# Tuning a minibinder against a MoaB/Mog domain

A valine sits midway along an exposed strand of the target, a bacterial MoaB/Mog domain-containing protein. It offers its backbone for hydrogen bonding, while its side chain joins a nonpolar surface that continues onto the neighboring helices.

Target sequence: MTDAIVAAVVAGADLVVTTGGTGLGPRDVTPQATSMLIDYEVPGISELMRRSGAASTPMAVLSRGLAGVRGHALILNVPGSMKGATESLEAVLPVLGHAMQVLHGHTRHE

Starting minibinder, 66 residues long: MKELVKLLIRLLRQQKGKRKIKLIYKKEKGDIPIYILKSGDEITIEFIGEQAQKHRPELDKLVKEN

Predicted starting complex, target first:
């Protein structure tokens, strides 16, 4: 997981989306790996994902998925289930476009 | 995976300029990494490794539909 995220940032990805590894199991290490790689967290994104999922099931509050920035890349952990992953991504999709524009706009060309 | 890729294509269609997204789709037997790239009006998918190549027919169809 860590190597794939770093490779994406090095390759110039504007957004990295990971699925799964966000629960309470012994192999659910994606948030810890992500935390080690990001410059800073964007906690409002992960809070929105959990809040949207909680409207469907209280189990959504058990997700440990993060959202953070490394360099100019936004990194986003969504749940492993297809329903949870889709709902999470849909919930934050309206703000992801702007976030990528802001991060990409260090060189400022619209 | 298809549902996520569809959403990411829609996001890219709304962006101005070149953009690159990596999806790291976790499965029990290993992760499936793909790149989704926008250049101009064209969206392409770059498949990393043989596991990801299995999804080429369905993902190419999604690009054409979205």
């Amino acid at each position: 997981m860590t190597d794939a995220i770093v490779a994406a940032v090095v390759a110039g990805a504007d957004l990295v989306v990971t699925t799964g590894g966000t629960g309470l199991g012994p192999r659910d290490v994606t948030p810890q790996a992500t935390s080690m790689l990001i410059d800073y967290e964007v906690p409002g994104i992960s809070e929105l994902m959990r809040r949207s999922g909680a409207a469907s099931t209280p189990m959504a509050v058990l997700s440990r998925g993060l959202a953070g920035v490394r360099g100019h890349a936004l990194i986003l952990n969504v749940p492993g289930s297809m329903k949870g992953a889709t709902e999470s991504l849909e919930a934050v999709l309206p703000v992801l476009g702007h976030a990528m524009q802001v991060l990409h706009g260090h060189t400022r060309h619209e | 995976m298809k549902e996520l890729v569809k959403l990411l294509i829609r996001l890219l269609r709304q962006q101005k300029g070149k953009r690159k997204i990596k999806l790291i789709y976790k499965k029990e037997k290993g992760d499936i990494p793909i790149y989704i790239l926008k250049s101009g009006d064209e969206i392409t998918i770059e498949f990393i490794g043989e596991q990801a190549q299995k999804h080429r027919p369905e993902l190419d169809k999604l690009v054409k539909e979205n």

All structures and outcomes here are computed from models of the interface, not measured.

The binder's first strand, R19 to Y25, pairs with the target strand around that valine, V17. The binder's first helix lays L4, L7, L8 and L11 against the target's helical surface, from A85 to M100. Each mutant changes the binder and is compared with the best design so far, and only improvements are carried forward.

## The paired strands and their surroundings

Should the binder carry I24D, its predicted affinity for the target will fall sharply. Binder I24 nestles among target M1, A4, I5, V16 and T18 while its backbone pairs with V17 and T19. With aspartate, no reliable bound arrangement emerges, probably because this largely nonpolar pocket cannot repay the cost of stripping water from a charge.

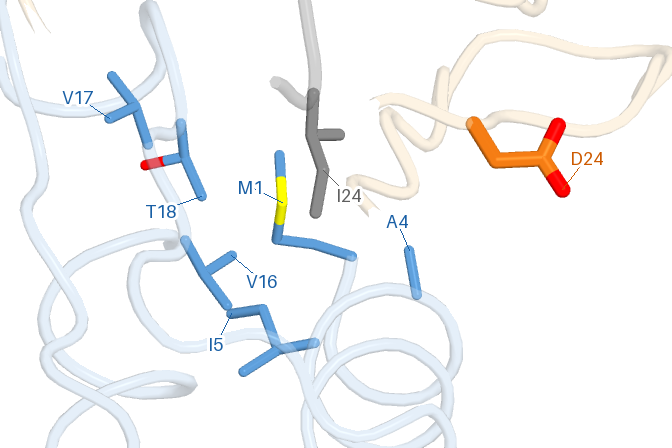
I24D laid onto the earlier pose, with the old side chain gray, the new one orange, and target M1, A4, I5, V16, V17 and T18 blue. Only one of the repeated predictions is pictured each time, with dashes for its possible hydrogen bonds; the discussion ignores those that don't recur across predictions.

The Q51E mutation boosts predicted affinity and is kept. Position 51, in the binder's second helix, makes no lasting target contact as either residue, and the only contact change is that binder E3 leaves target M82. The contacts do not explain the gain.

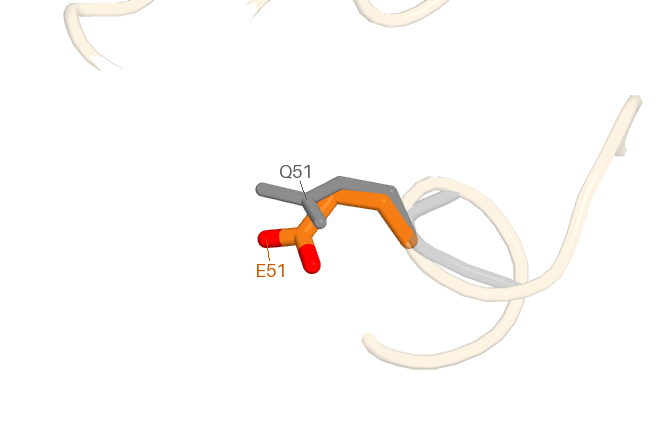
Q51E, with no target residue near enough to draw.

Here is the call for Q15R+K22E: predicted binding is far down. Binder Q15, in a loop, touches target G97 and M100, while binder K22 pairs with the target strand, rests on A8 and hydrogen-bonds to the backbone of A4. In the mutant the binder shifts, and neither new residue holds a contact. This pair alone cannot show which mutation is responsible.

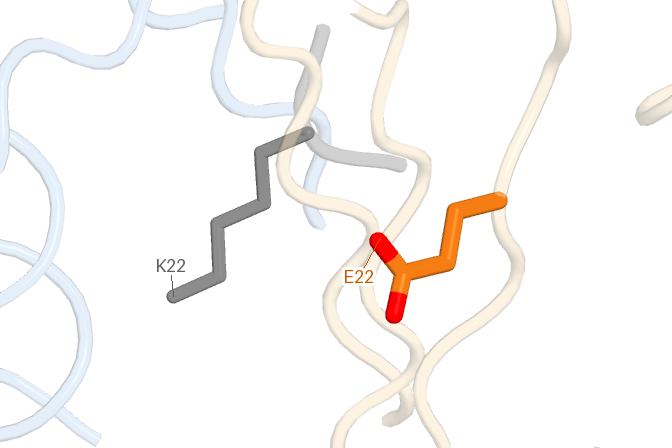
K22E in the double mutant, with the old binder laid onto the new pose and no target residue near enough to draw.

For the Y35M variant, modelled binding deteriorates. Y35 reaches from the binder's second strand to cover target A8 and A11, whereas methionine only grazes A11. A broad ring seems to cover these small alanines better than a flexible chain does.

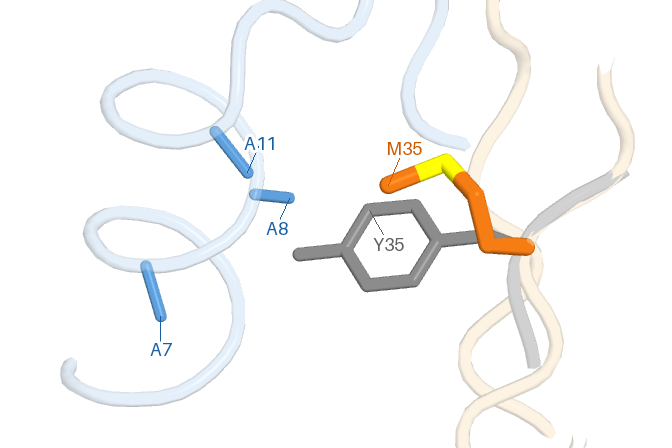
Y35M beside target A7, A8 and A11.

The way I see it, K22E alone is a large loss for predicted binding. Glutamate keeps the backbone pairing with target L15 and V17 and the contact with A8, but the hydrogen bond to A4 disappears, and binder Y35 leaves its alanines. Lysine can donate a hydrogen bond to a backbone carbonyl and glutamate cannot, which may account for part of the loss.

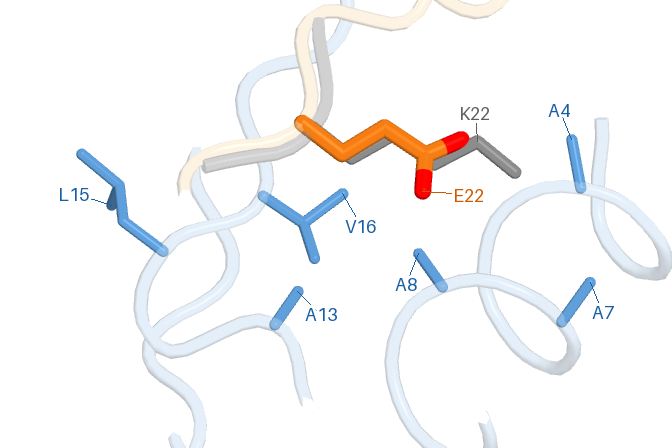
K22E among target A4, A7, A8, A13, L15 and V16.

## The first strand and the loop beyond it

D31L appears to impair binding in the model. Binder D31, in the loop, only brushes target M1. Leucine settles against that methionine, while binder Q15 loses target M100. The cause is unclear, but an added nonpolar contact evidently does not guarantee a better interface.

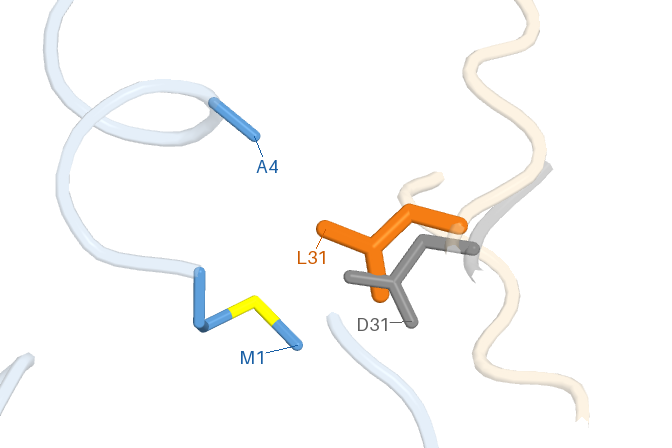
D31L near target M1 and A4.

Should the binder carry Y25F, its affinity is expected to fall. Y25 ends the binder's first strand and lies against target T19 and M82. Phenylalanine retains only T19, and the backbone bonding of binder K26 rearranges. The hydroxyl may help seat the ring, although it shows no hydrogen bond to the target.

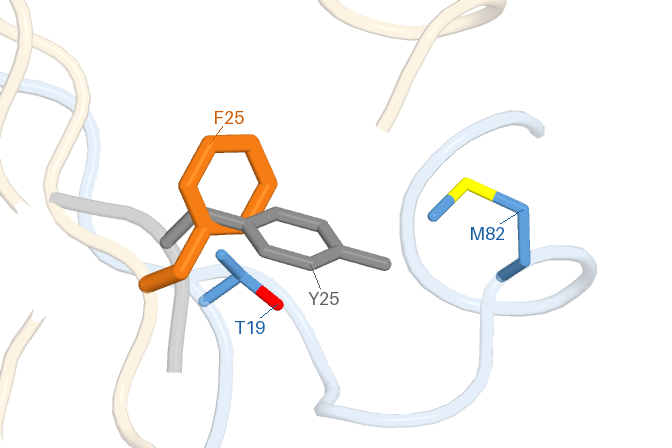
Y25F beside target T19 and M82.

The K27E mutation boosts computed affinity and joins Q51E in the best design so far. Neither lysine nor glutamate at this loop position holds on to the target. Both retained mutations reduce the binder's net positive charge, so a longer-range electrostatic effect is possible, but no contact demonstrates it.

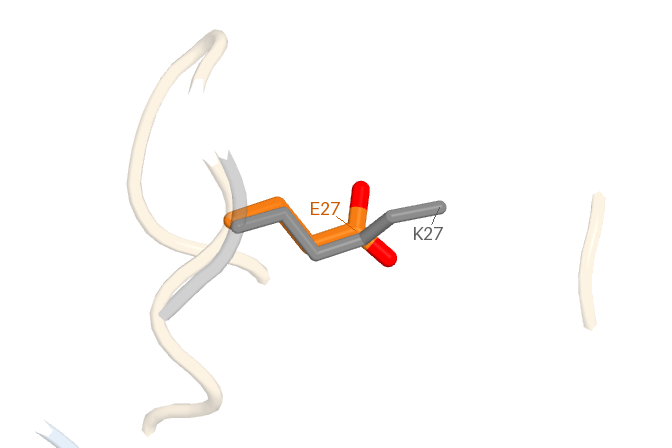
K27E, with no target residue close enough to show.

Here is the call for K22Q: predicted binding is down. Glutamine preserves the strand pairing and the contact with target A8 but loses the hydrogen bond to target A4. The setback is smaller than with glutamate, suggesting that a negative charge here adds a penalty beyond the loss of lysine.

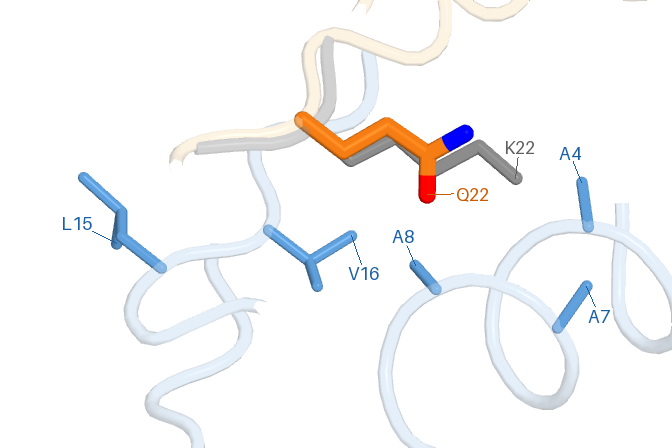
K22Q among target A4, A7, A8, L15 and V16.

For the L23R variant, modelled binding deteriorates badly. L23, in the middle of the binder's first strand, rests on target V17. Arginine finds no stable partner, and the binder shifts so that its second strand pairs with the target through binder P33 and Y35. A long, charged side chain probably cannot fit the leucine's nonpolar seat.

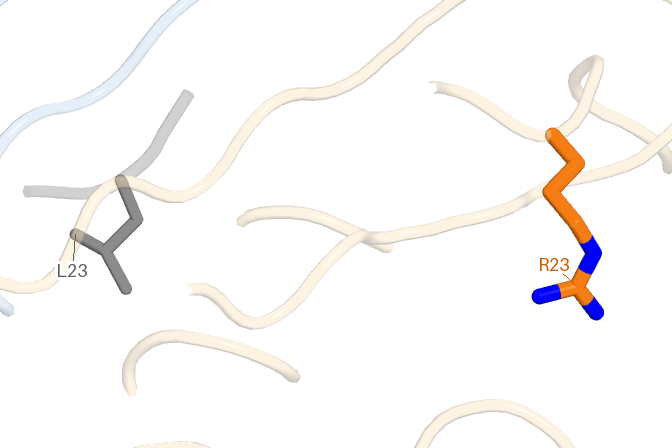
L23R, with the old binder laid onto the new pose and no target residue near enough to draw.

The way I see it, K22L is a loss for predicted binding. Leucine keeps the strand pairing and touches target A4, A8 and V16, but its side chain cannot hydrogen-bond to A4. Acidic, neutral polar and nonpolar replacements all fall short, which points to lysine's reach and charged tip as the useful features.

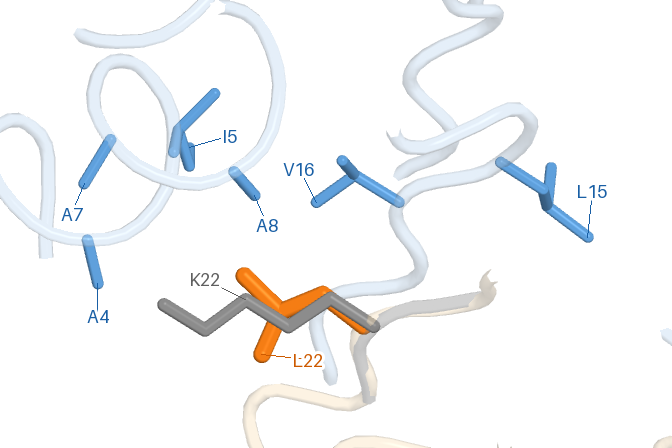
K22L among target A4, I5, A7, A8, L15 and V16.

## The first helix and its link to the strand

L8Y appears to impair modelled binding severely. L8, on the binder's first helix, meets target L89, and with tyrosine the binder cannot be placed with confidence. The larger, polar-tipped ring likely crowds a space suited to leucine.

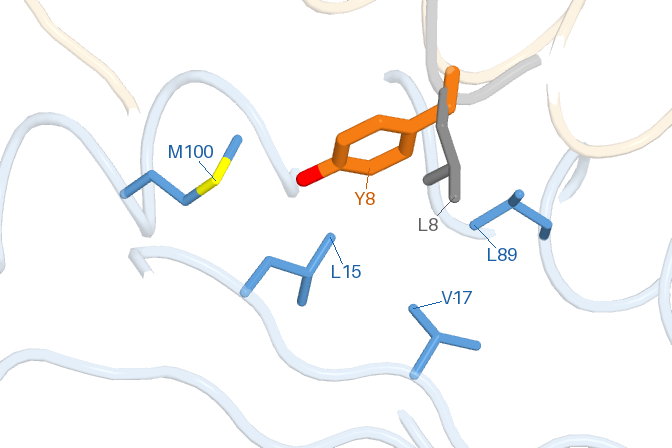
L8Y with target L15, V17, L89 and M100.

Should the binder carry L4N, its predicted affinity will fall steeply. Like leucine, asparagine touches target A85 and L89, and it even adds a hydrogen bond to T86. However, binder L7 loses target T86 and binder Y25 loses target M82. The new bond apparently cannot offset putting a polar amide on a nonpolar patch.

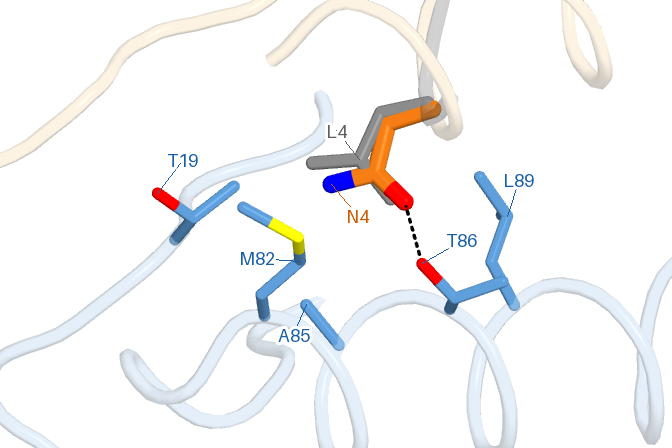
L4N among target T19, M82, A85, T86 and L89.

The Q15E+I21D mutations gravely compromise predicted affinity. Beforehand, binder Q15 lies against target G97 and M100, and binder I21 against target L15. Afterward, there is no dependable pose. Burying aspartate against a leucine is a plausible cause, though neither mutation is tested alone.

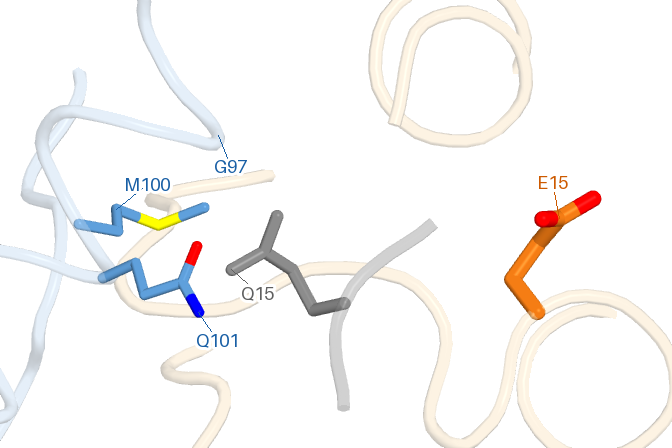
Q15E in the double mutant, laid onto the earlier pose near target G97, M100 and Q101.

## The margins of the sheet and helix

Here is the call for P33E+F47Y: predicted binding is up, and both mutations carry forward. On the binder's second strand, E33 just reaches target A4, where proline has no lasting contact. Position 47, on the third strand, stays clear of the target either way. Binder R19 gains target M100, and binder K22 gains target V16 while losing its hydrogen bond to A4, so that bond cannot be lysine's whole value. Removing a proline may regularize the sheet, but neither mutation can be credited separately.

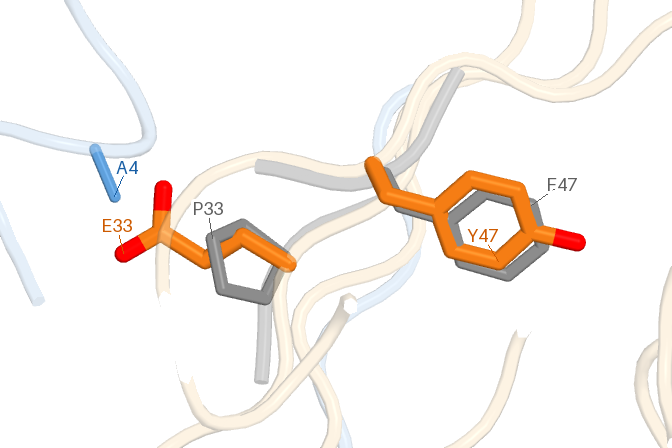
P33E+F47Y with target A4.

For the K20R+K26E variant, predicted binding persists about unchanged, so the pair is not kept. Binder R20 reproduces lysine's contacts with target A11, A13 and D14. Binder E26 loses target G21 but keeps G20 and the backbone bond to T19. Both positions bond partly through their backbones, which may explain the tolerance.

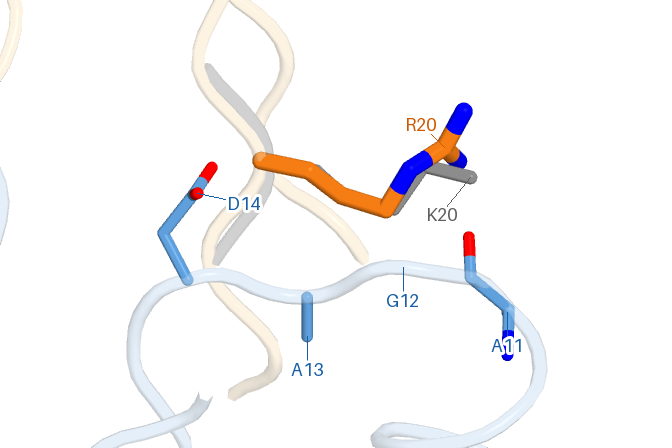
K20R beside target A11, G12, A13 and D14.

The way I see it, L7E is a non-event for predicted binding. On the binder's first helix, L7 touches target T86, L89 and E90. Glutamate keeps L89 and hydrogen-bonds to the backbone of E90, but sits near that residue's like charge. These effects may roughly cancel.

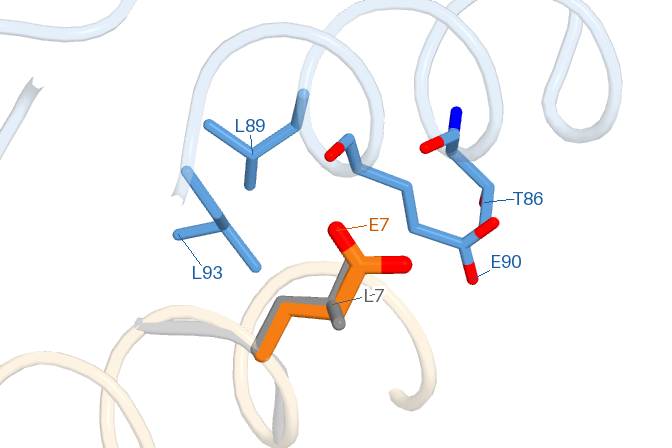
L7E beside target T86, L89, E90 and L93.

L7R appears to have essentially no effect on modelled binding. Arginine lies along target T86, L89 and L93 and forms a salt bridge with E90, yet it does not outdo leucine, which stays. Tolerance of both charges suggests a partly exposed position, where water weakens charge interactions.

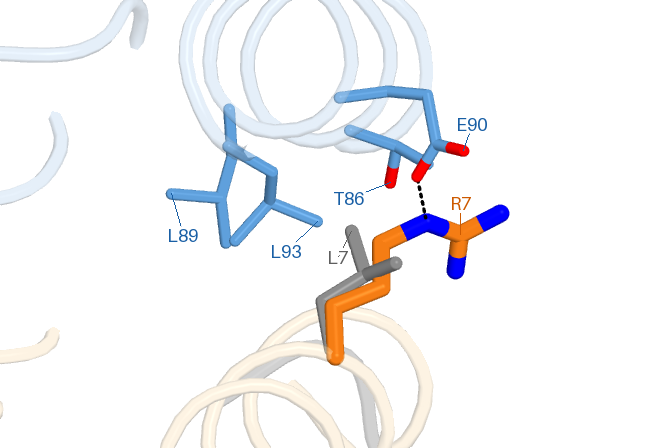
L7R beside target T86, L89, E90 and L93.

Should the binder carry L11I+K20S, its predicted affinity will hold steady, and the pair is not adopted. Binder I11 keeps target L93 and M100 and trades L96 for L89. Binder S20 gives up target A11 and A13 but retains the backbone bonds to D14, again suggesting that the backbone matters most at position 20.

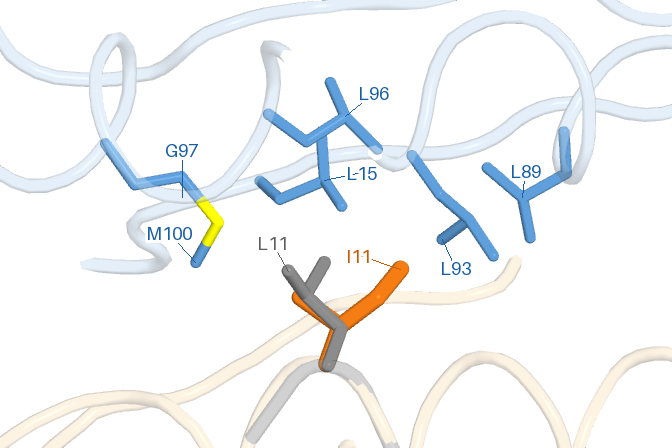
L11I among target L15, L89, L93, L96, G97 and M100.

## The whole interface

The best design overall carries K27E+P33E+F47Y+Q51E and is predicted to bind far better than the start, with a confidently modelled interface.

Final sequence: MKELVKLLIRLLRQQKGKRKIKLIYKEEKGDIEIYILKSGDEITIEYIGEEAQKHRPELDKLVKEN

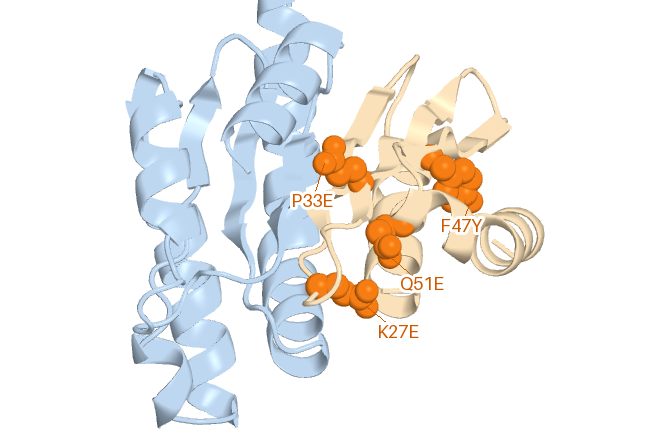
The final complex, with the target pale blue, the binder pale orange, and the side chains changed by K27E+P33E+F47Y+Q51E as orange spheres.

The predictions favor a binder strand that pairs with target D14 to T19 and presents nonpolar side chains at binder positions 23, 24 and probably 21. On the binder's helix they favor leucines at 4 and 8, with leucine or isoleucine at 11. They also prefer lysine at binder position 22 and tyrosines at 25 and 35, while positions 7, 20 and 26 are more forgiving.

The changes to avoid are charged or polar groups in the nonpolar core, a bulky ring at binder position 8 and an acid at 22. The predicted gains come from leaving that core intact and altering positions with little or no target contact, mostly to glutamate.